Client: A tyrosine flanked by greasy and charged side chains marks this site on the NifU-like protein from Mycoplasmatota.

The target is: MNYSNALIRRQIIIDYYQNPKNFIKEPISDPNYKVIKTKSDSCADQFDLYLLIKDDLLVDLKFSGSGCIISQTTFDFLSKYLINKKLDEVKKLLSAYLEFIFKDVKNPLLAEEFDIFSSVHMQSNRIICATINAKALNEYLTKE

The starting 68-residue minibinder is: NRDVRFMTIEELEREMRELREMMRSIREALRRLRSSGGHPEFARYLISLYFRIRRQFREAEREYIRQL

Folding the sequences together gives this model.
């Protein structure tokens, strides 16, 4: 497995937490964005997801709120791979990601760099954090 | 993030070994990303991380030499 060095994985997580790409401080007020509110089952994490969908394409994905370093970082990292994909591909990527987090099951659809999160499945509290935003997005897209 | 001026020679040797191993791991990751067509933003990030780790290694190395 690439990224087996725990110090590297930890540093990557910290760096992405400090300099996120798609985690935003201010809510998006543009009415063309769909807003999804996440619910906390076992933790205080609260996020809103902002989706811009045009012609079955996820043109933009942002999120705001507060939560643990894992919940913010994993979704920020994942979001890079979802933007500019067709919704059916986004759903496939989300399913592959969730299976990877829950069961450590590798899928060719997931880029190798997702291995930085390979240890999350060993800790149930981290599984919750790593999946709260992805589950909410996947549930929304599946009902559509 | 540790201040190398307060490390013993043995601690510095360990730190240098760890940093060297981290640099090797990052170089391997970059080689695989190049061949597999990995995400360009992540590749740029790993390059910056590599040079940050190299600076830490050089700082530890300078202090190690100073203590000899």
């Amino acid at each position: 497995m690439n990224y087996s060095n725990a110090l590297i994985r930890r540093q990557i997580i910290i760096d992405y937490y400090q300099n996120p790409k798609n985690f935003i401080k201010e809510p998006i007020s543009d009415p063309n964005y769909k807003v999804i509110k996440t619910k906390s089952d076992s933790c205080a994490d609260q996020f809103d997801l902002y989706l811009l969908i045009k012609d079955d394409l996820l043109v933009d994905l942002k999120f705001s709120g507060s939560g643990c370093i894992i919940s913010q970082t994993t979704f920020d990292f994942l979001s890079k791979y979802l933007i500019n994909k067709k919704l059916d591909e986004v759903k496939k990527l989300l399913s592959a990601y969730l299976e990877f987090i829950f069961k450590d099951v590798k899928n060719p659809l997931l880029a190798e760099e997702f291995d930085i999160f390979s240890s999350v499945h060993m800790q149930s509290n981290r599984i919750i954090c790593a999946t709260i935003n992805a589950k909410a997005l996947n549930e929304y897209l599946t009902k559509e | 993030n540790r201040d190398v001026r307060f490390m013993t020679i043995e601690e510095l040797e360990r730190e240098m070994r760890e940093l060297r191993e981290m640099m090797r791991s990052i170089r391997e990751a970059l080689r695989r990303l190049r061949s597999s067509g990995g995400h360009p933003e992540f590749a740029r990030y790993l390059i910056s991380l590599y040079f940050r780790i190299r600076r830490q290694f050089r700082e530890a190395e300078r202090e190690y030499i100073r203590q000899l």

How do they meet?

Consultant: That tyrosine is target Y16. The binder's second helix lays F42 and Y45 against it and target I12, while its first helix covers target L7 and I8. All structures and outcomes here are model predictions, untested by experiment.

Client: Could the binder changes H39->D and Y45->E boost affinity?

Consultant: No, predicted binding falls sharply. Loop residue H39 originally rests against target K80 and Y81, while Y45 covers target I12 and Y16 and hydrogen-bonds to D15. The candidate has no reliable pose. Glutamate may repel D15, but this pair cannot separate the two changes.

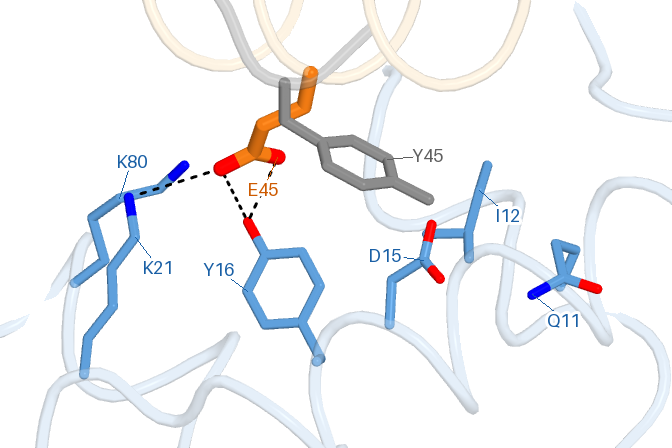
Y45->E, with the old side chain gray, the new one orange, and target residues including I12, D15 and Y16 blue. The close-ups each come from a single predicted structure, whose polar contacts are dashed; the description keeps to bonds found in a majority of the models.

Client: Is binding increased, decreased or unchanged by Y45->K with L49->K?

Consultant: Greatly decreased in the prediction, with no dependable placement. Binder L49, a turn beyond Y45, only grazes the target. Lysines might complement target D15, but probably suit the greasy I8 and I12 poorly. The starting design remains the current lead.

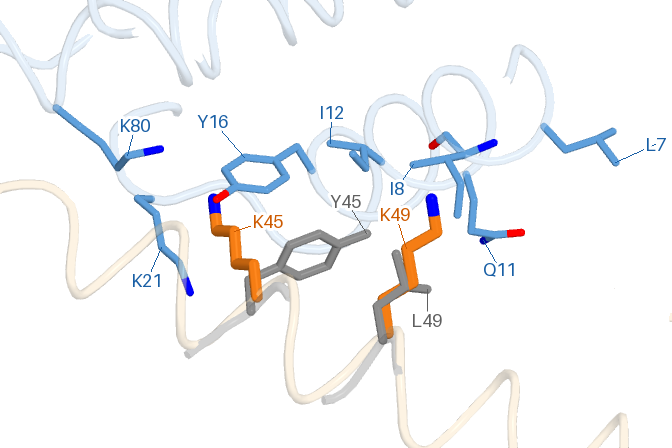
Y45->K and L49->K, overlaid on the earlier pose beside target I8, I12 and Y16.

Client: What is your verdict on E18->D with A29->M: help, hindrance or neither?

Consultant: A predicted help, and both enter the current lead. On the first helix, D18 settles against target L7, which E18 only brushes, and position 29 shifts from target Y3 to S4. Binder H39 gains a backbone hydrogen bond to target E113, though R32 leaves target N2 and F42 leaves target Y3. Neither change earns sole credit.

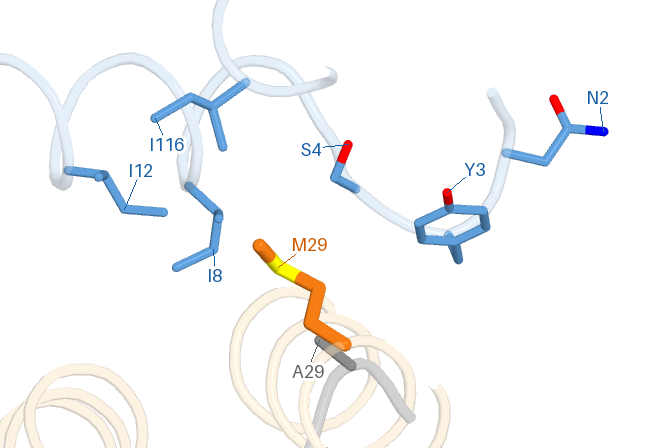
A29->M near target Y3, S4, I8 and I12.

Client: How do R32->K and F42->I affect the bound state?

Consultant: The modelled complex is strongly destabilised, its arrangement uncertain. In the current lead, R32 forms a salt bridge with target E112, and F42 nestles among target I12, Y16, F77 and E113. Lysine keeps the charge, so I suspect the lost ring.

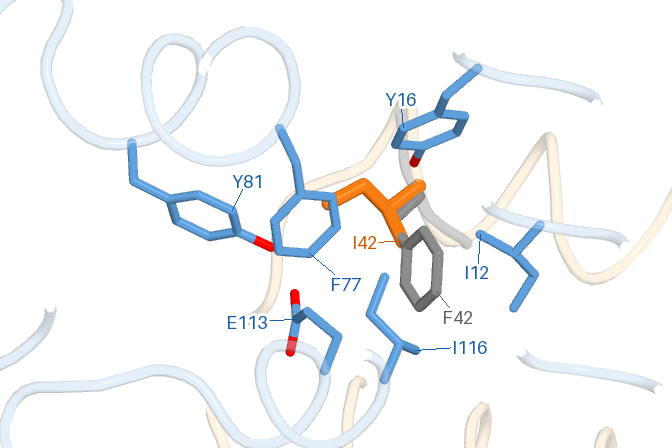
F42->I among target I12, Y16, F77 and E113.

Client: Could E41->P with F42->K cost the binder some grip?

Consultant: Yes, the predicted grip loosens greatly, and no convincing pose emerges. Proline cannot reproduce E41's salt bridges to target K21 and K80 or its hydrogen bond to Y16, and lysine would bring charge into F42's largely hydrophobic pocket.

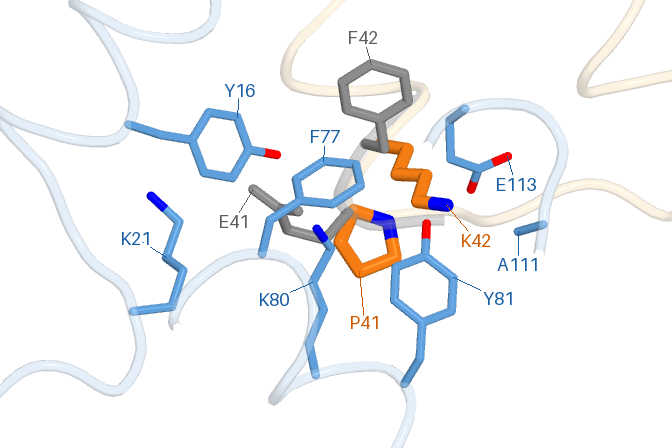
F42->K and E41->P, overlaid on the earlier pose beside target Y16, K21, F77 and K80.

Client: Is E21->H with R32->N harmful or helpful?

Consultant: Harmful, the model suggests. On the first helix, E21 merely skims target N5, whereas R32 lies against target Y3 and pairs with E112. Neither replacement holds a contact. Short, neutral asparagine forfeits the salt bridge, plausibly the larger loss.

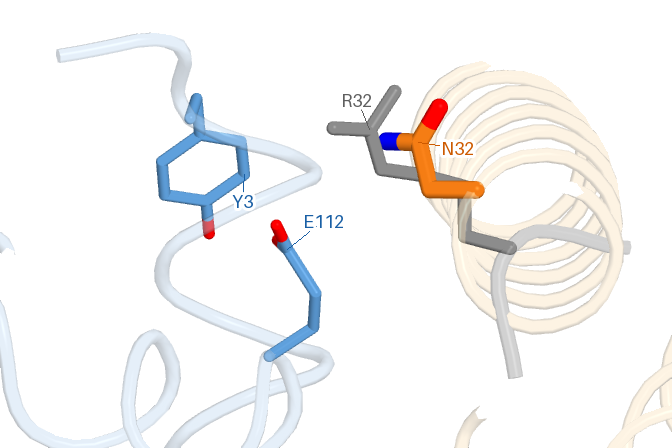
R32->N beside target Y3 and E112.

Client: Could S25->A with Y45->A strengthen binding?

Consultant: No, expected binding is far weaker, with no trustworthy pose. Binder S25 only brushes the start of the target helix. Removing Y45's ring and its hydrogen bond to target D15 probably matters more.

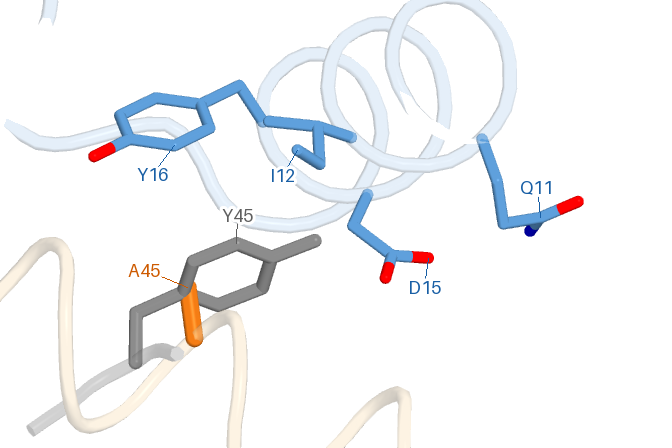
Y45->A facing target I12, D15 and Y16.

Client: How would you classify M22->L with Y45->N?

Consultant: As a large decrease in predicted binding, again without a settled placement. Binder M22 normally lies across target L7 and I8, where branched leucine may fit differently. Asparagine can hydrogen-bond, but offers little to cover target I12 and Y16.

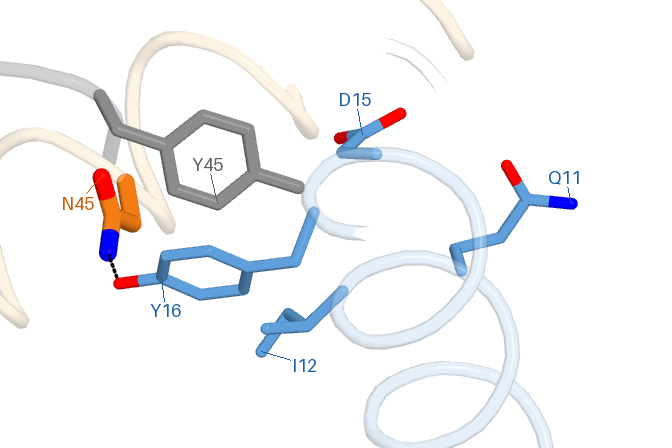
Y45->N facing target Q11, I12, D15 and Y16.

Client: Is E41->P with F42->W a help, a hindrance or neither?

Consultant: A hindrance, by prediction. W42 keeps the pocket contacts and adds a hydrogen bond to target Y3, but P41 loses both salt bridges, and binder H39 lets go of target K80 and E113. The setback is smaller than with P41 and K42, suggesting the pocket prefers a ring to a charge.

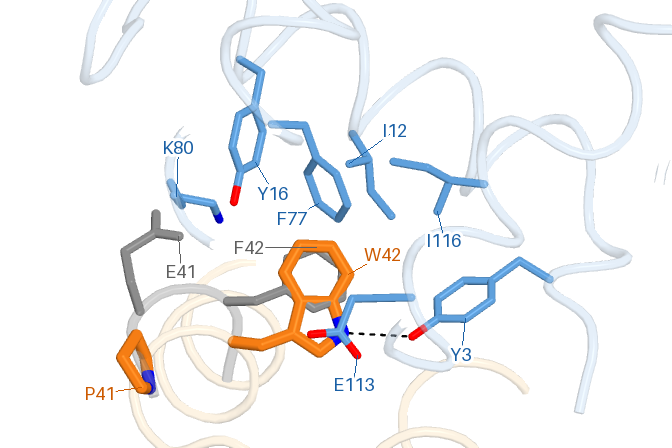
F42->W and E41->P near target Y3, Y16, F77 and K80.

Client: What do E21->G and S36->A do to the bound state?

Consultant: It is stabilised in the model, so both join the current lead. Position 21 goes from grazing target N5 to grazing S4, and position 36 still just skims target E112. Binder L33 now leans on E112, while H39 leaves target K80. The first helix may settle differently, but the changed residues' own contacts explain little.

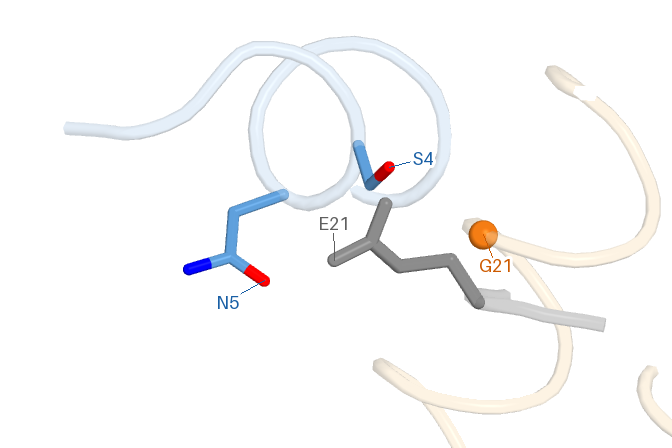
E21->G near target S4 and N5.

Client: Could F42->Y with R52->L loosen the grip?

Consultant: Yes, the computed grip loosens severely, leaving the pose unresolved. Leucine removes the second helix's salt bridge to target D15, and tyrosine adds a hydroxyl that the pocket by target F77 may not accommodate. Either could be responsible.

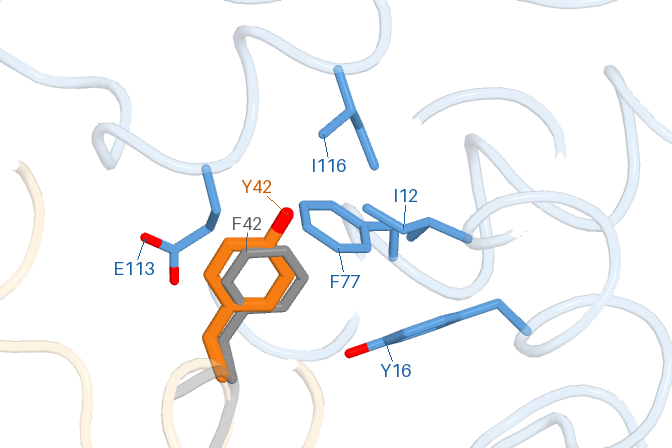
F42->Y, overlaid on the earlier pose among target I12, Y16 and F77.

Client: Does I26->L with F42->M help or harm?

Consultant: It does considerable predicted harm. L26 still touches target I8, but M42 loses target I12 while keeping Y16, F77 and E113, and binder L33 parts from target E112. A flexible chain may fill the pocket less fully than a flat ring.

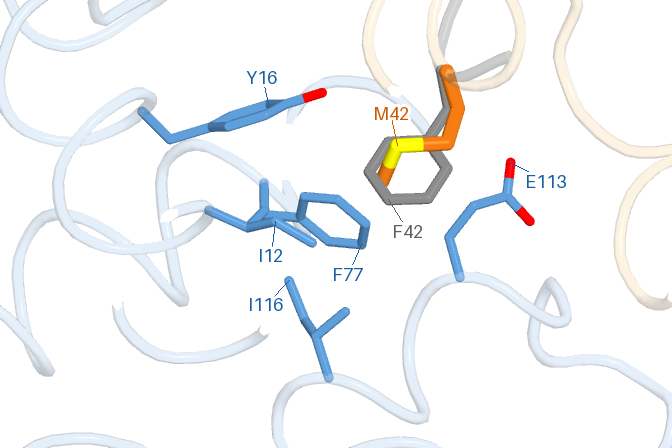
F42->M among target I12, Y16, F77 and E113.

Client: Could H39->D alone boost affinity?

Consultant: Yes, predicted binding improves, and the current lead takes it. By now H39 only brushes target Y81 and E113. Aspartate makes a salt bridge with target K80, apparently outweighing the like charge of nearby E113. That points to Y45->E as the first candidate's problem, although the background differs.

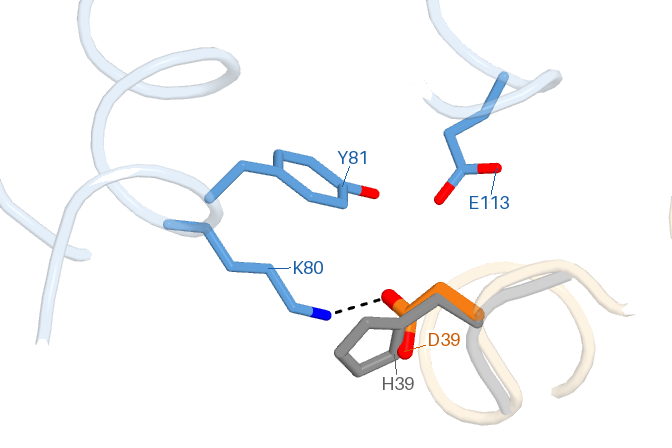
H39->D beside target K80, Y81 and E113.

Client: Do I65->R and L68->A leave binding increased, decreased or unchanged?

Consultant: Increased, as computed, and both are kept. These positions at the binder's C-terminal end make no lasting target contact before or after, so contacts do not explain the gain.

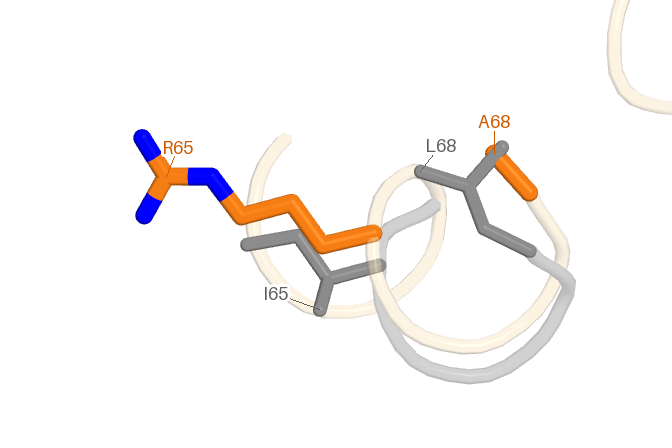
I65->R and L68->A, with no target residue near enough to draw.

Client: And your verdict on D18->S?

Consultant: Neither help nor hindrance, really, in the prediction. D18 rests on target L7, whereas serine only grazes L7 and S4, so that contact seems to matter little. The current lead keeps D18.

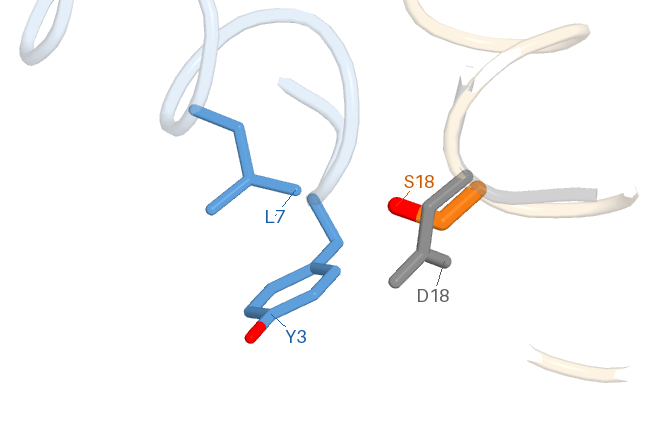
D18->S near target Y3 and L7.

Client: How would you characterise the bound state with M22->H and D39->V?

Consultant: Greatly destabilised, according to the model. H22 still meets target L7 and I8 and adds S4, but is more polar than methionine. V39 trades the salt bridge with target K80 for contact with Y81. Binder L33 and A36 both leave target E112, and a hydrogen bond gained from E41 to target Y16 evidently cannot compensate.

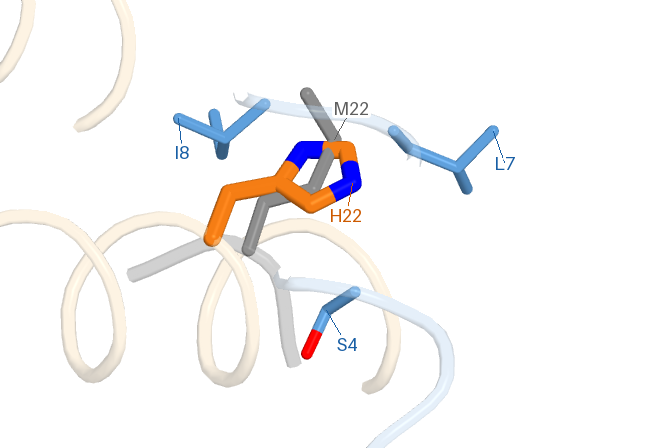
M22->H against target S4, L7 and I8.

Client: Could R32->I with A36->L cost any grip?

Consultant: Yes, the expected grip loosens. R32 now touches target E112 and pairs with D115, and isoleucine does neither. L36 touches E112 as alanine does, but binder L33 loses that contact, while D18 gains target Y3. Lost charge or added bulk could explain it.

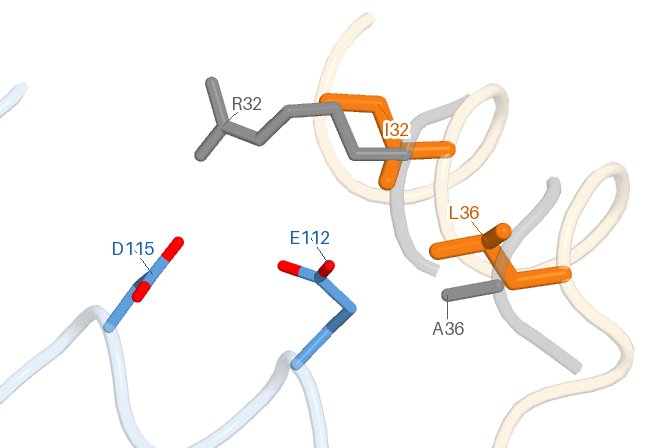
R32->I and A36->L beside target E112 and D115.

Client: Is D18->Y with G38->R harmful or helpful?

Consultant: Very harmful, the prediction says. Position 18 moves from target L7 to Y3. In the loop, where glycine scarcely reaches the target, R38 touches target A111 and pairs with E113, and D39 gains a hydrogen bond to target Y81. Yet binder L33 and A36 lose target E112, so the larger side chains may unseat the first helix.

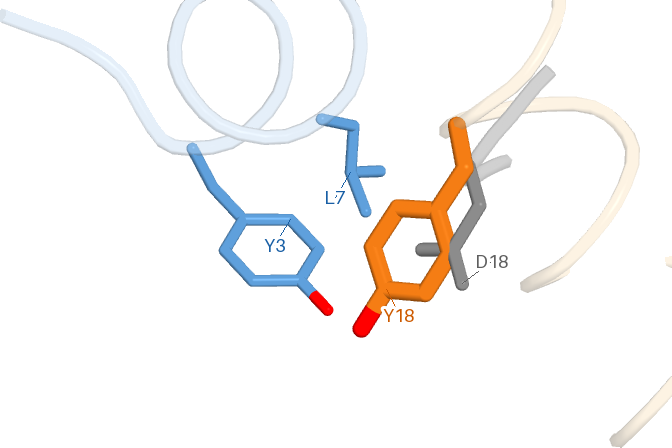
D18->Y near target Y3 and L7.

Client: Which design is best overall?

Consultant: The one carrying E18->D, E21->G, A29->M, S36->A, H39->D, I65->R and L68->A. It is predicted to bind far better than the start, with a confidently modelled interface.

Its sequence is: NRDVRFMTIEELEREMRDLRGMMRSIREMLRRLRSAGGDPEFARYLISLYFRIRRQFREAEREYRRQA

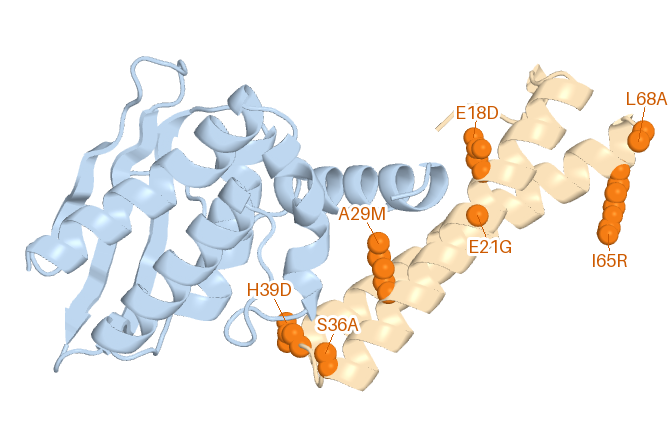
The final complex, with the target pale blue, the binder pale orange and side chains differing from the start as orange spheres.

Client: What does this target want from a binder?

Consultant: The predictions favor an aromatic centre: phenylalanine at 42 among target I12, Y16 and F77, and tyrosine at 45 covering I12 and Y16 while hydrogen-bonding to D15. Every candidate replacing either fares worse, though each carries a second change. Alongside, they favor nonpolar M22, I26 and M29 over the target's L7, I8 and I12 strip, with binder L33 and a small A36 against target E112.

Around that centre they favor complementary charges: acidic D39 and E41 facing target K80, with E41 also reaching K21, and arginines at 32 and 52 facing target D115 and D15. They argue against shrinking or charging the central aromatics, removing those salt bridges, or adding bulk that wins new contacts while drawing the first helix away from target E112.